The target is an Acinetobacter protein containing a regulator of ribonuclease activity B domain, and the sequence shown may cover just one domain. Its binding site spans a helix, a short loop and neighboring strands. The binder is an antibody Fv, numbered sequentially along each chain.

Target sequence: MQNEIDEASTLNTLNRMSNAGLDLTQPRLFDFQLWLPNQGAAIQISQEVFNMGFKASIYQDDEDRSWTCECSKVIIPSFENVIEIERKLHFLAQSYDGYSDGFGTMG

Starting Fv: VH: QVKLVQSGAEVKKPGASVKVSCKASGYDFANSDIAWVRQAPGQGLEWIGEIEIDEGETNYAQKFQGRATMTADTSTSTVYMELSSLRSEDTAVYYCARFNHFLGNLDVWGQGTTVTVSS VL: DIQMTQSPSSLSASVGDRVTITCQASQDIDDELNWYQQKPGKAPKLLIYYASYRYSGVPSRFSGSGSGTDYTFTISSLQPEDIATYYCQQYDDGTLTFGGGTKVEIK

Here is the predicted structure of the unmutated complex.
């Protein structure tokens, strides 16, 4: 089932980060994960997210033959900003039969 | 609207240094690298090096190690490339380009800066 | 350093002709090869990335293929505006290398 971004899950994740001491009003390096079914999809989407202003890398999952594009950008990680990014990346990934597969930060 | 705009032409004597600027606009400057490439008259393209904007790390082609210095000023979205101990063979058009480090391509280029080294 | 041997160094062809340019790497570069077009007096433009993917806005008459050490760039039907010098380029972990270029002229 191809779904839109689960906004409740995103809010819960950001709330956990905030409760753990992360200041969500300040710029932070965030990583967004895109799941792709094959290498060609991952290569092409990595160039496209680079055009959108992300650093990008790809790798193949050890357990299956799927691919991940890891998109990194310094953002102010408000709920609204994170959701907007997740939606844009999910829409892009759908054109390659992929989807947005979460986000994180080093913090 | 992604654009790289370089500083103007330079005329230098052998032994001098030159510093070329490259100002970025229309994209998130901090999330990409900038590479420098030169082209001598009638010749091909020659890579000089690159600078990673967010970390400040530099990587120079062996030929230019010790002579080329790249710096970035994120407050003005500008990269600088300085080449020292100039010789006549350094006469070239110098380009900056936005570098996709992961895929290894140069997708947006500046207009070029002509540097002429003559005695 | 990886050496890139590009051939031919120049060619002349008629409008409508199929044009083929080759690049040979001194070692396997795992499809990490790009093609650029440079018109006289202008900066280069990226046409093809990762051996075979067209960059955004590039006409479909331009294509790339190959693998390992041997790569080919093709213009399926040469147009007058395609008069330019074409370069292959690779990036191998810390080293970026261009081929010698191929000057394409119309007869």
């Amino acid at each position: 089932m191809q779904n839109e971004i689960d906004e409740a899950s995103t809010l819960n994740t950001l709330n956990r980060m905030s409760n753990a001491g992360l200041d969500l009003t300040q710029p932070r390096l965030f990583d967004f994960q895109l799941w792709l079914p094959n290498q060609g999809a991952a290569i092409q989407i990595s160039q496209e997210v680079f055009n959108m202003g992300f650093k990008a890398s790809i790798y193949q999952d050890d357990e299956d033959r799927s691919w991940t594009c890891e998109c990194s950008k310094v953002i102010i990680p408000s709920f609204e900003n994170v959701i907007e990014i997740e939606r844009k990346l999910h829409f892009l990934a759908q054109s390659y039969d992929g989807y947005s597969d979460g986000f994180g930060t080093m913090g | 609207q992604v654009k790289l705009v370089q500083s103007g032409a330079e005329v230098k004597k052998p032994g001098a240094s030159v510093k070329v600027s490259c100002k970025a606009s229309g994209y998130d400057f901090a999330n990409s690298d900038i590479a420098w490439v030169r082209q001598a008259p009638g010749q091909g393209l020659e890579w000089i090096g690159e600078i990673e904007i967010d970390e400040g790390e530099t990587n120079y082609a062996q030929k230019f190690q010790g002579r080329a210095t790249m710096t970035a000023d994120t407050s003005t979205s500008t990269v600088y490339m300085e080449l020292s101990s100039l010789r006549s063979e350094d006469t070239a058009v110098y380009y900056c380009a936005r570098f996709n480090h992961f895929l290894g391509n140069l997708d947006v280029w500046g207009q070029g800066t002509t540097v002429t080294v003559s005695s | 350093d990886i050496q890139m041997t590009q051939s031919p160094s120049s060619l002349s062809a008629s409008v409508g002709d199929r044009v083929t340019i080759t690049c040979q790497a001194s070692q396997d570069i795992d499809d990490e090869l790009n093609w650029y077009q440079q018109k006289p007096g202008k900066a280069p433009k990226l046409l093809i990335y990762y051996a075979s993917y067209r960059y955004s806005g590039v006409p479909s008459r331009f294509s790339g293929s190959g693998s390992g050490t041997d790569y080919t760039f093709t213009i399926s039907s040469l147009q007058p505006e395609d008069i330019a010098t074409y370069y292959c380029q690779q990036y191998d972990d810390g080293t970026l290398t261009f081929g010698g270029g191929t000057k394409v002229e119309i007869k």

The target's helix presents Ile43, Gln44, Gln47, Phe50 and Asn51. Gly53 and Phe54 form the loop, and the strands supply Lys55 through Ile58, Ser72 and Lys73. All structures here are models, and their effects on binding are computed estimates, untested by experiment. Each variant is compared with the parent sequence, the best design up to that point.

## Variant 1

The edit is serine in place of heavy Asn31, which hydrogen-bonds to the backbone of target Gly53. Predicted binding hardly moves, and the parent sequence stays. Serine keeps the bond and also touches target Phe54, so a shorter polar side chain seems sufficient.

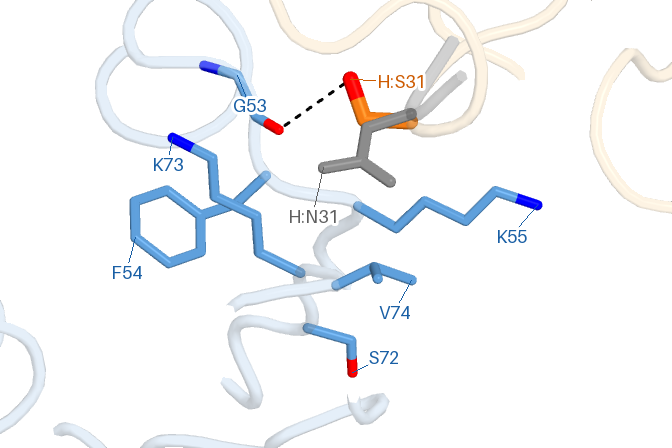
Serine (orange) in place of heavy Asn31 (gray), with target residues including Gly53, Phe54 and Lys55 in blue. Each close-up shows one of several predicted models, with close polar atoms joined by dashes; the text goes by what most predictions agree on, which may be fewer bonds.

## Variant 2

This variant has tryptophan in place of heavy Asp28, which forms a salt bridge with target Lys73, and tyrosine in place of heavy Asp107, which grazes the helix. One would expect it to bind about as tightly as the parent sequence, so neither edit is kept. Trp28 only brushes target Gly53. Tyr107 lies against target Phe50 and Asn51 while heavy Ser32 and Arg98 lose Phe50, perhaps an even trade.

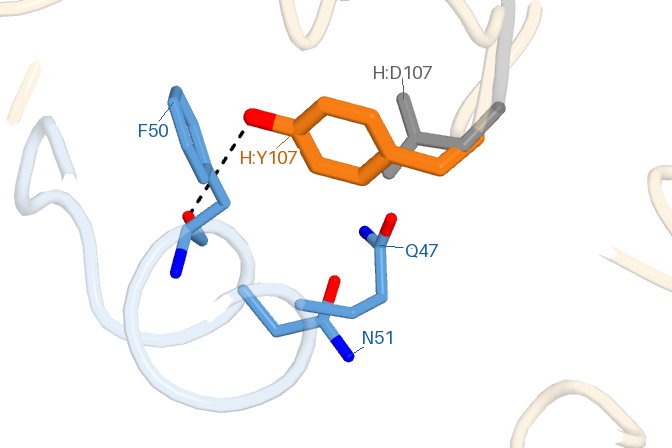
Tyrosine in place of heavy Asp107, beside target Gln47, Phe50 and Asn51.

## Variant 3

Alanine goes in place of heavy Arg98, which rests on target Phe50, and proline in place of light Tyr50, which rests on target Ile43. Predicted affinity falls, and both are dropped. Ala98 still meets Phe50, but Pro50 scarcely reaches Ile43, and heavy Asn31 loses its hydrogen bond. Either edit could be unsettling the binding loops.

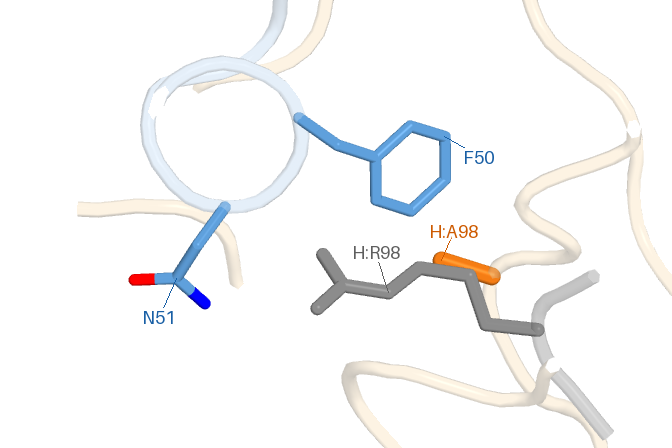
Alanine in place of heavy Arg98, near target Phe50 and Asn51.

## Variant 4

Tryptophan in place of heavy Asp28, the partner of target Lys73, now accompanies glycine in place of light Tyr53, which covers target Ile43 and Gln44. Modeled affinity decreases sharply, and the parent sequence stays. Trp28 finds target Pro27 and Val74, while light Gly53 makes no lasting contact. Since variant 2 tolerates the tryptophan, the missing tyrosine ring is the likelier cause, though it is not isolated.

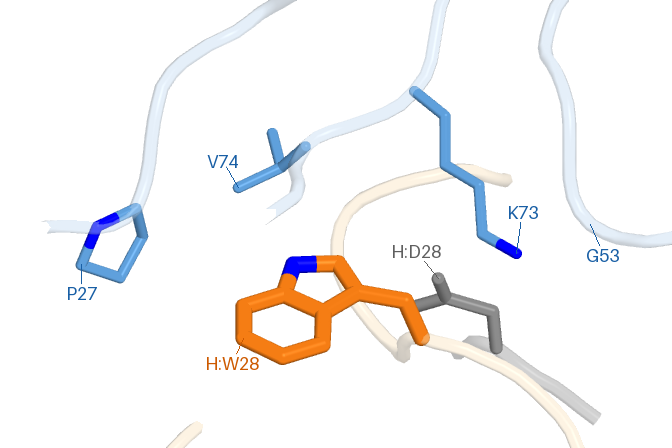
Tryptophan in place of heavy Asp28, with target Pro27, Gly53, Lys73 and Val74.

## Variant 5

Here alanine stands in place of light Tyr50, a contact of target Ile43. Introducing it leaves predicted affinity about unchanged, and it is not adopted. Alanine only skims Ile43, suggesting that this particular ring contributes little.

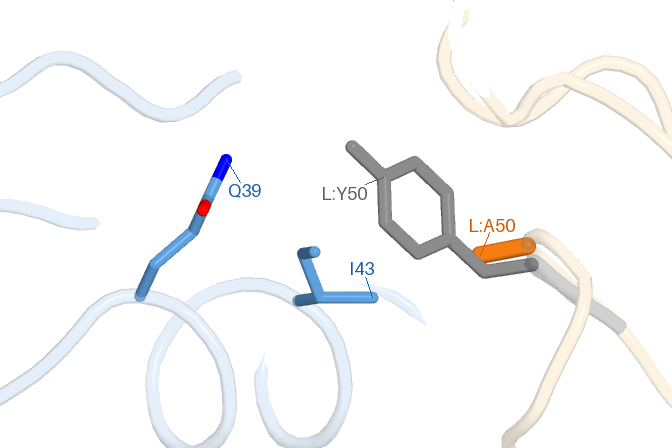
Alanine in place of light Tyr50, near target Gln39 and Ile43.

## Variant 6

The edit is lysine in place of light Glu32, a CDR-L1 residue with no stable target contact. It improves predicted binding and enters the parent sequence. Lysine makes no stable contact either, so contacts do not explain the gain. The target is acidic overall, and reversing a negative charge may help at long range.

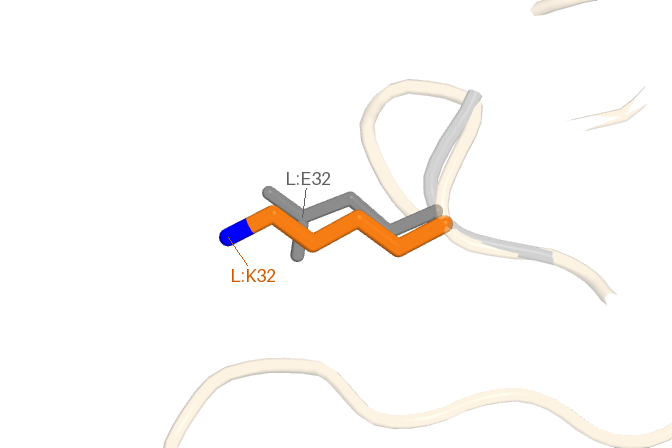
Lysine in place of light Glu32, with no target residue close enough to show.

## Variant 7

This variant puts alanine in place of heavy Phe102, which lies across target Ala56, Ser57 and Ile58, and proline in place of light Tyr49, a framework residue against target Gln47. One would expect it to bind far more weakly, and it is discarded. Ala102 just grazes Ala56, Pro49 just grazes Gln47, and heavy Glu52 loses its salt bridge to target Lys55. Removing both rings probably leaves strand and helix poorly covered.

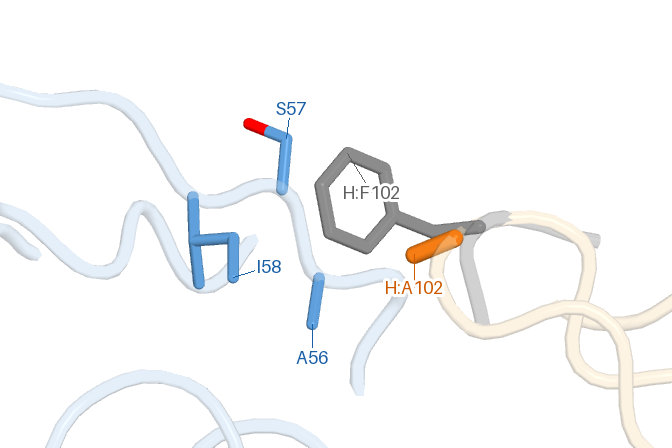
Alanine in place of heavy Phe102, facing target Ala56, Ser57 and Ile58.

## Variant 8

Leucine goes in place of heavy Phe102, on target Ala56 through Ile58, and glutamate in place of light Ser52, which has no persistent contact. Predicted affinity rises, and both edits carry forward. Leu102 holds Ala56 and Ser57, heavy Leu103 gains target Ile43, and light Glu52 remains unengaged. The salt bridge from heavy Glu52 to target Lys55 is lost. CDR-H3 may settle better against the helix, but neither edit can be credited alone.

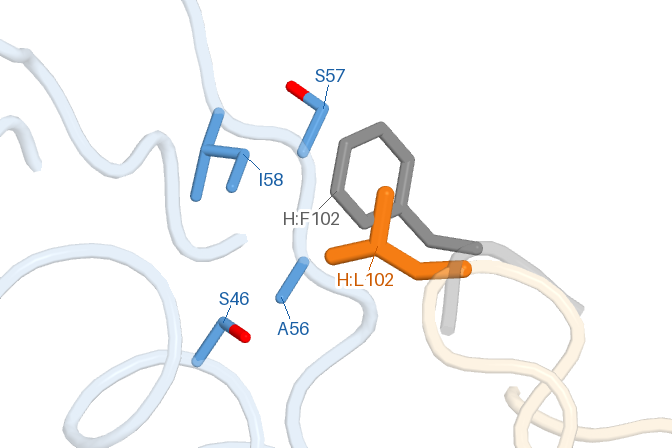
Leucine in place of heavy Phe102, with target Ser46, Ala56, Ser57 and Ile58.

## Variant 9

Serine stands in place of both heavy Asn31 and heavy Asp107, which hydrogen-bond to target Gly53 and Gln47, respectively. Computed affinity is roughly maintained, and the parent sequence stays. Ser31 preserves its bond, whereas Ser107 only brushes the helix. New hydrogen bonds, from heavy Arg98 to the target Phe50 backbone and from light Tyr55 to target Asn51, may compensate.

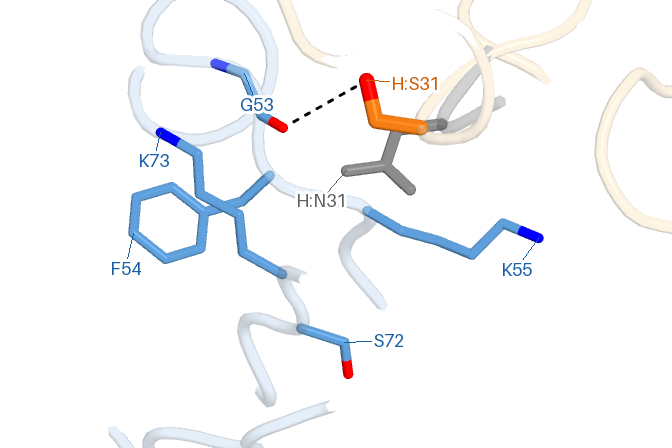
Serine in place of heavy Asn31, near target Gly53, Phe54 and Lys55.

## Variant 10

The edits are isoleucine in place of heavy Phe99, which grazes target Phe50, and valine in place of light Tyr53, on target Ile43 and Gln44. Introducing them decreases predicted affinity, so neither is kept. Ile99 still grazes Phe50, while Val53 retains only Gln44. Lost cover over Ile43 may outweigh polar contacts gained elsewhere, although the heavy edit could also matter.

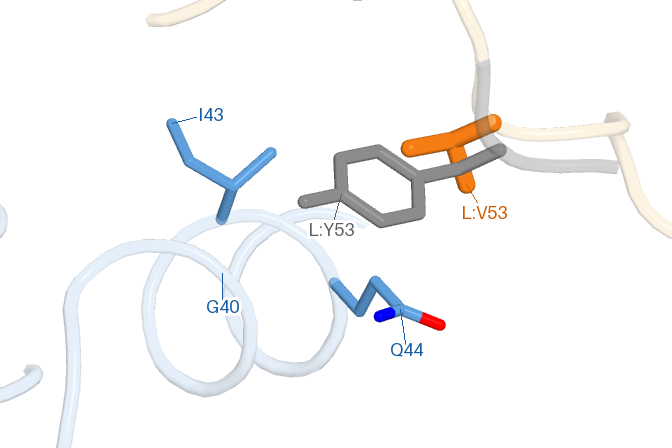
Valine in place of light Tyr53, beside target Gly40, Ile43 and Gln44.

## Variant 11

Phenylalanine returns in place of heavy Leu102, on target Ala56 and Ser57, with arginine in place of light Tyr55, on target Gln47. The pair greatly impairs modeled binding and is dropped. Phe102 regains target Ile58, but heavy Leu103 loses target Ile43 and Arg55 finds no stable partner. A flexible, charged side chain is plausibly a poor substitute for a ring against Gln47, though the reversion may share the blame.

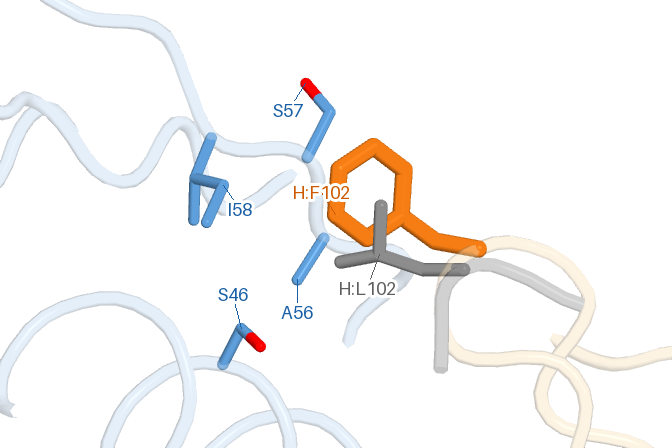
Phenylalanine in place of heavy Leu102, with target Ser46, Ala56, Ser57 and Ile58.

## Variant 12

This variant has isoleucine in place of heavy Leu102, on target Ala56 and Ser57, and threonine in place of light Tyr49, on target Gln47. One would expect much weaker binding, and the parent sequence stays. Ile102 keeps the strand contacts, but Thr49 no longer engages the target. Together with variant 7, this suggests a need for Tyr49, although both variants also alter heavy position 102.

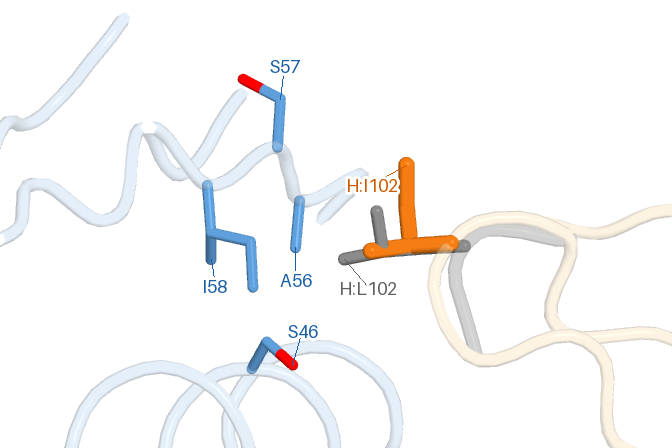
Isoleucine in place of heavy Leu102, facing target Ala56, Ser57 and Ile58.

## Variant 13

Tryptophan goes in place of heavy Leu103, which nestles against target Ile43 and Gln47. Predicted affinity falls steeply, so leucine stays. Trp103 keeps Ile43, reaches target Ile58 and hydrogen-bonds to target Ser46, but gives up Gln47, while heavy Leu102 loses target Ser57. The indole is probably too bulky to fit between helix and strand without displacing its neighbors.

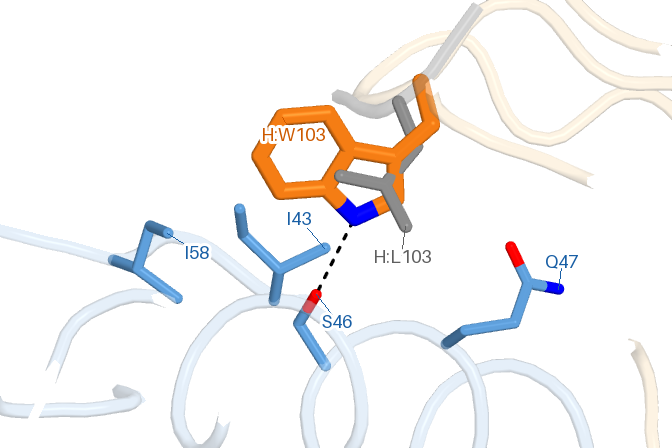
Tryptophan in place of heavy Leu103, among target Ile43, Ser46, Gln47 and Ile58.

## Variant 14

The edits are glycine in place of heavy Asp33 and proline in place of heavy His101. Neither old residue consistently touches the target. Modeled affinity increases, and both edits join the parent sequence. Gly33 stays out of contact and Pro101 only skims target Phe50, but heavy Asp28 now meets target Gly53 and heavy Arg98 hydrogen-bonds to target Asn51. The benefit may be indirect, through a stiffer CDR-H3 or less negative charge.

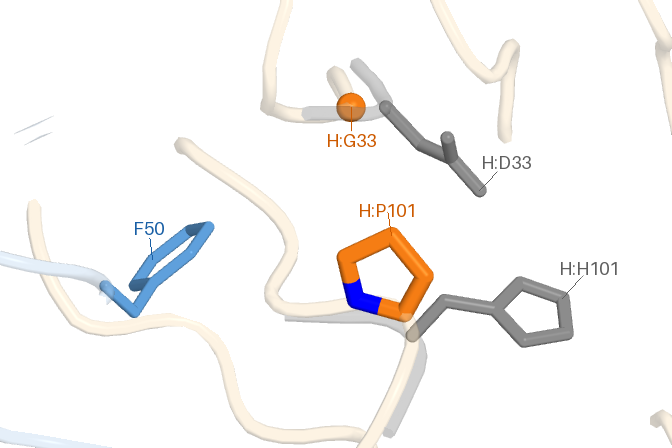
Proline in place of heavy His101 and glycine in place of heavy Asp33, with target Phe50.

## Variant 15

Serine stands in place of light Tyr53, on target Ile43 and Gln44, and histidine in place of light Tyr55, on target Gln47. Introducing them lowers predicted affinity, and they are set aside. Ser53 scarcely reaches the old partners, and His55 has no lasting contact. The smaller side chains likely leave too much of the helix uncovered.

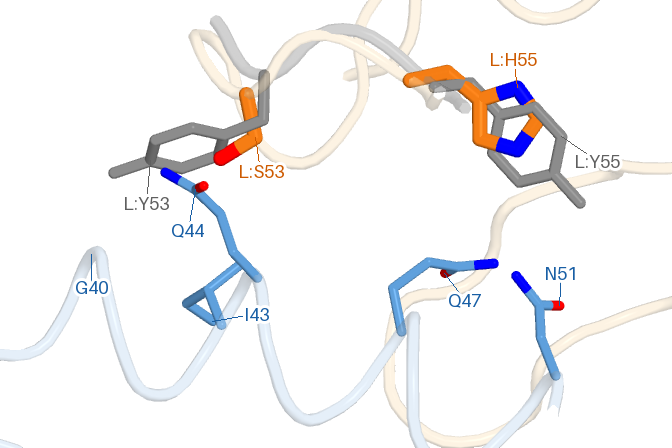
Serine in place of light Tyr53 and histidine in place of light Tyr55, along target Ile43, Gln44 and Gln47.

## Variant 16

This variant puts tyrosine in place of heavy Pro101, which skims target Phe50, and glutamate in place of heavy Leu102, which now spans target Ala56 through Ile58. The pair impairs predicted binding and is not kept. Tyr101 has no stable contact, while Glu102 retains the strand contacts and adds a hydrogen bond to the Ile58 backbone. Contacts do not explain the loss, but burying a charge or giving up proline's rigidity might.

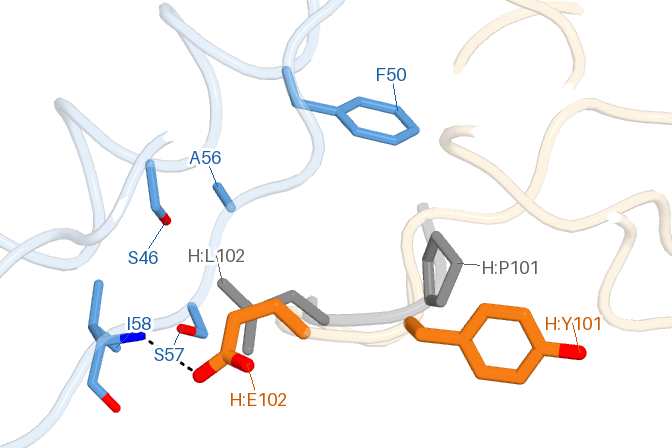
Tyrosine in place of heavy Pro101 and glutamate in place of heavy Leu102, with target Phe50 and Ala56 through Ile58.

## Variant 17

Glutamine goes in place of heavy Asn31, which bonds to target Gly53 and touches Phe54 and Lys55. Tyrosine goes in place of heavy Asn100, which bonds to target Gln47 and touches Phe50. One would expect weaker binding, and the parent sequence stays. Gln31 bonds instead to the target backbone at Phe50 and Phe54, and Tyr100 at Ser46. Heavy Asp28, Arg98 and Leu102 each lose a contact, suggesting that the larger residues disturb the surrounding fit.

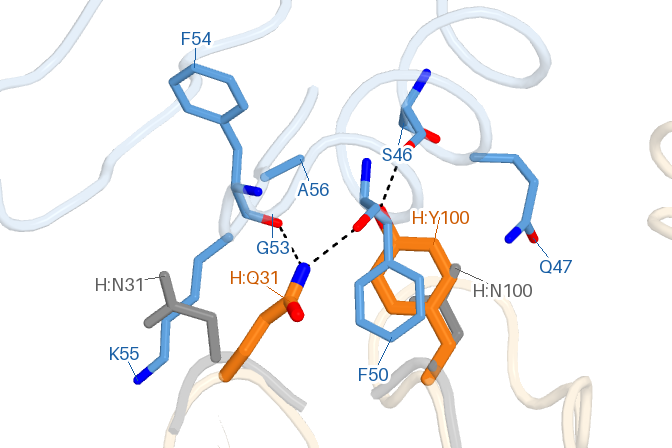
Glutamine in place of heavy Asn31 and tyrosine in place of heavy Asn100, near target Ser46, Gln47, Phe50, Gly53 and Phe54.

## Variant 18

The edit is histidine in place of light Tyr53, which covers target Ile43 and Gln44. Predicted affinity stays about level, and tyrosine is retained. His53 holds only Gln44, as valine does in variant 10, so losing Ile43 need not be costly by itself. A flat ring may be what suits this position.

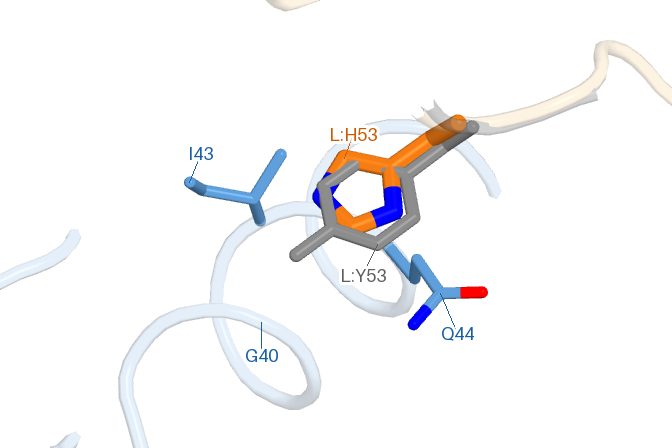
Histidine in place of light Tyr53, beside target Gly40, Ile43 and Gln44.

## The resulting design

The best design is variant 14, predicted to bind far better than the starting Fv. It carries light Lys32 and Glu52, and heavy Gly33, Pro101 and Leu102.

Final Fv: VH: QVKLVQSGAEVKKPGASVKVSCKASGYDFANSGIAWVRQAPGQGLEWIGEIEIDEGETNYAQKFQGRATMTADTSTSTVYMELSSLRSEDTAVYYCARFNPLLGNLDVWGQGTTVTVSS VL: DIQMTQSPSSLSASVGDRVTITCQASQDIDDKLNWYQQKPGKAPKLLIYYAEYRYSGVPSRFSGSGSGTDYTFTISSLQPEDIATYYCQQYDDGTLTFGGGTKVEIK

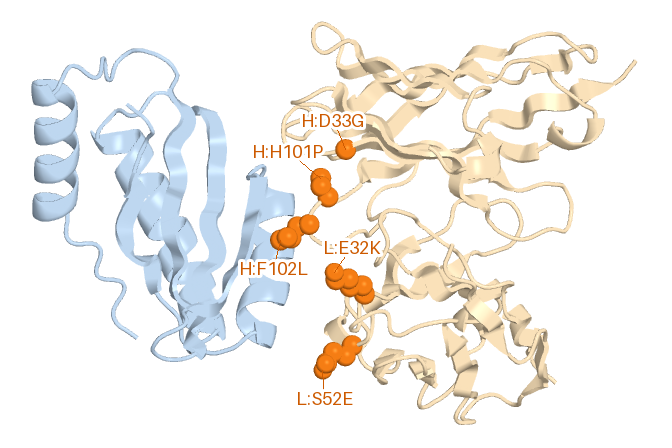
The final complex, with the target pale blue, the binder pale orange and the changed side chains as orange spheres.

The predictions favor a binder that surrounds target Gln47 and covers the nearby helix. Heavy Asn100, Asn105 and Asp107 supply hydrogen bonds to Gln47, while heavy Leu103 and light Tyr49 and Tyr55 press against it. Those tyrosines and a ring at light 53 appear worth keeping, although the evidence comes mostly from paired edits. Light Tyr50 is more dispensable.

Further along the site, the favored design sets heavy Ser32 and Arg98 against target Phe50, a small polar residue at heavy 31 against the target Gly53 backbone, and heavy Asp54 opposite target Lys55. A moderately sized hydrophobic residue at heavy 102 covers the strand. Outside the main contacts, the predictions favor lysine at light 32 and the pairing of heavy Gly33 with Pro101.

They argue against tryptophan at heavy 103 and, less directly, against alanine or glutamate at heavy 102, enlarging heavy 31 and 100 together, or removing the rings at light 49, 53 and 55. New hydrogen bonds alone do not reliably improve predicted binding when the surrounding fit suffers.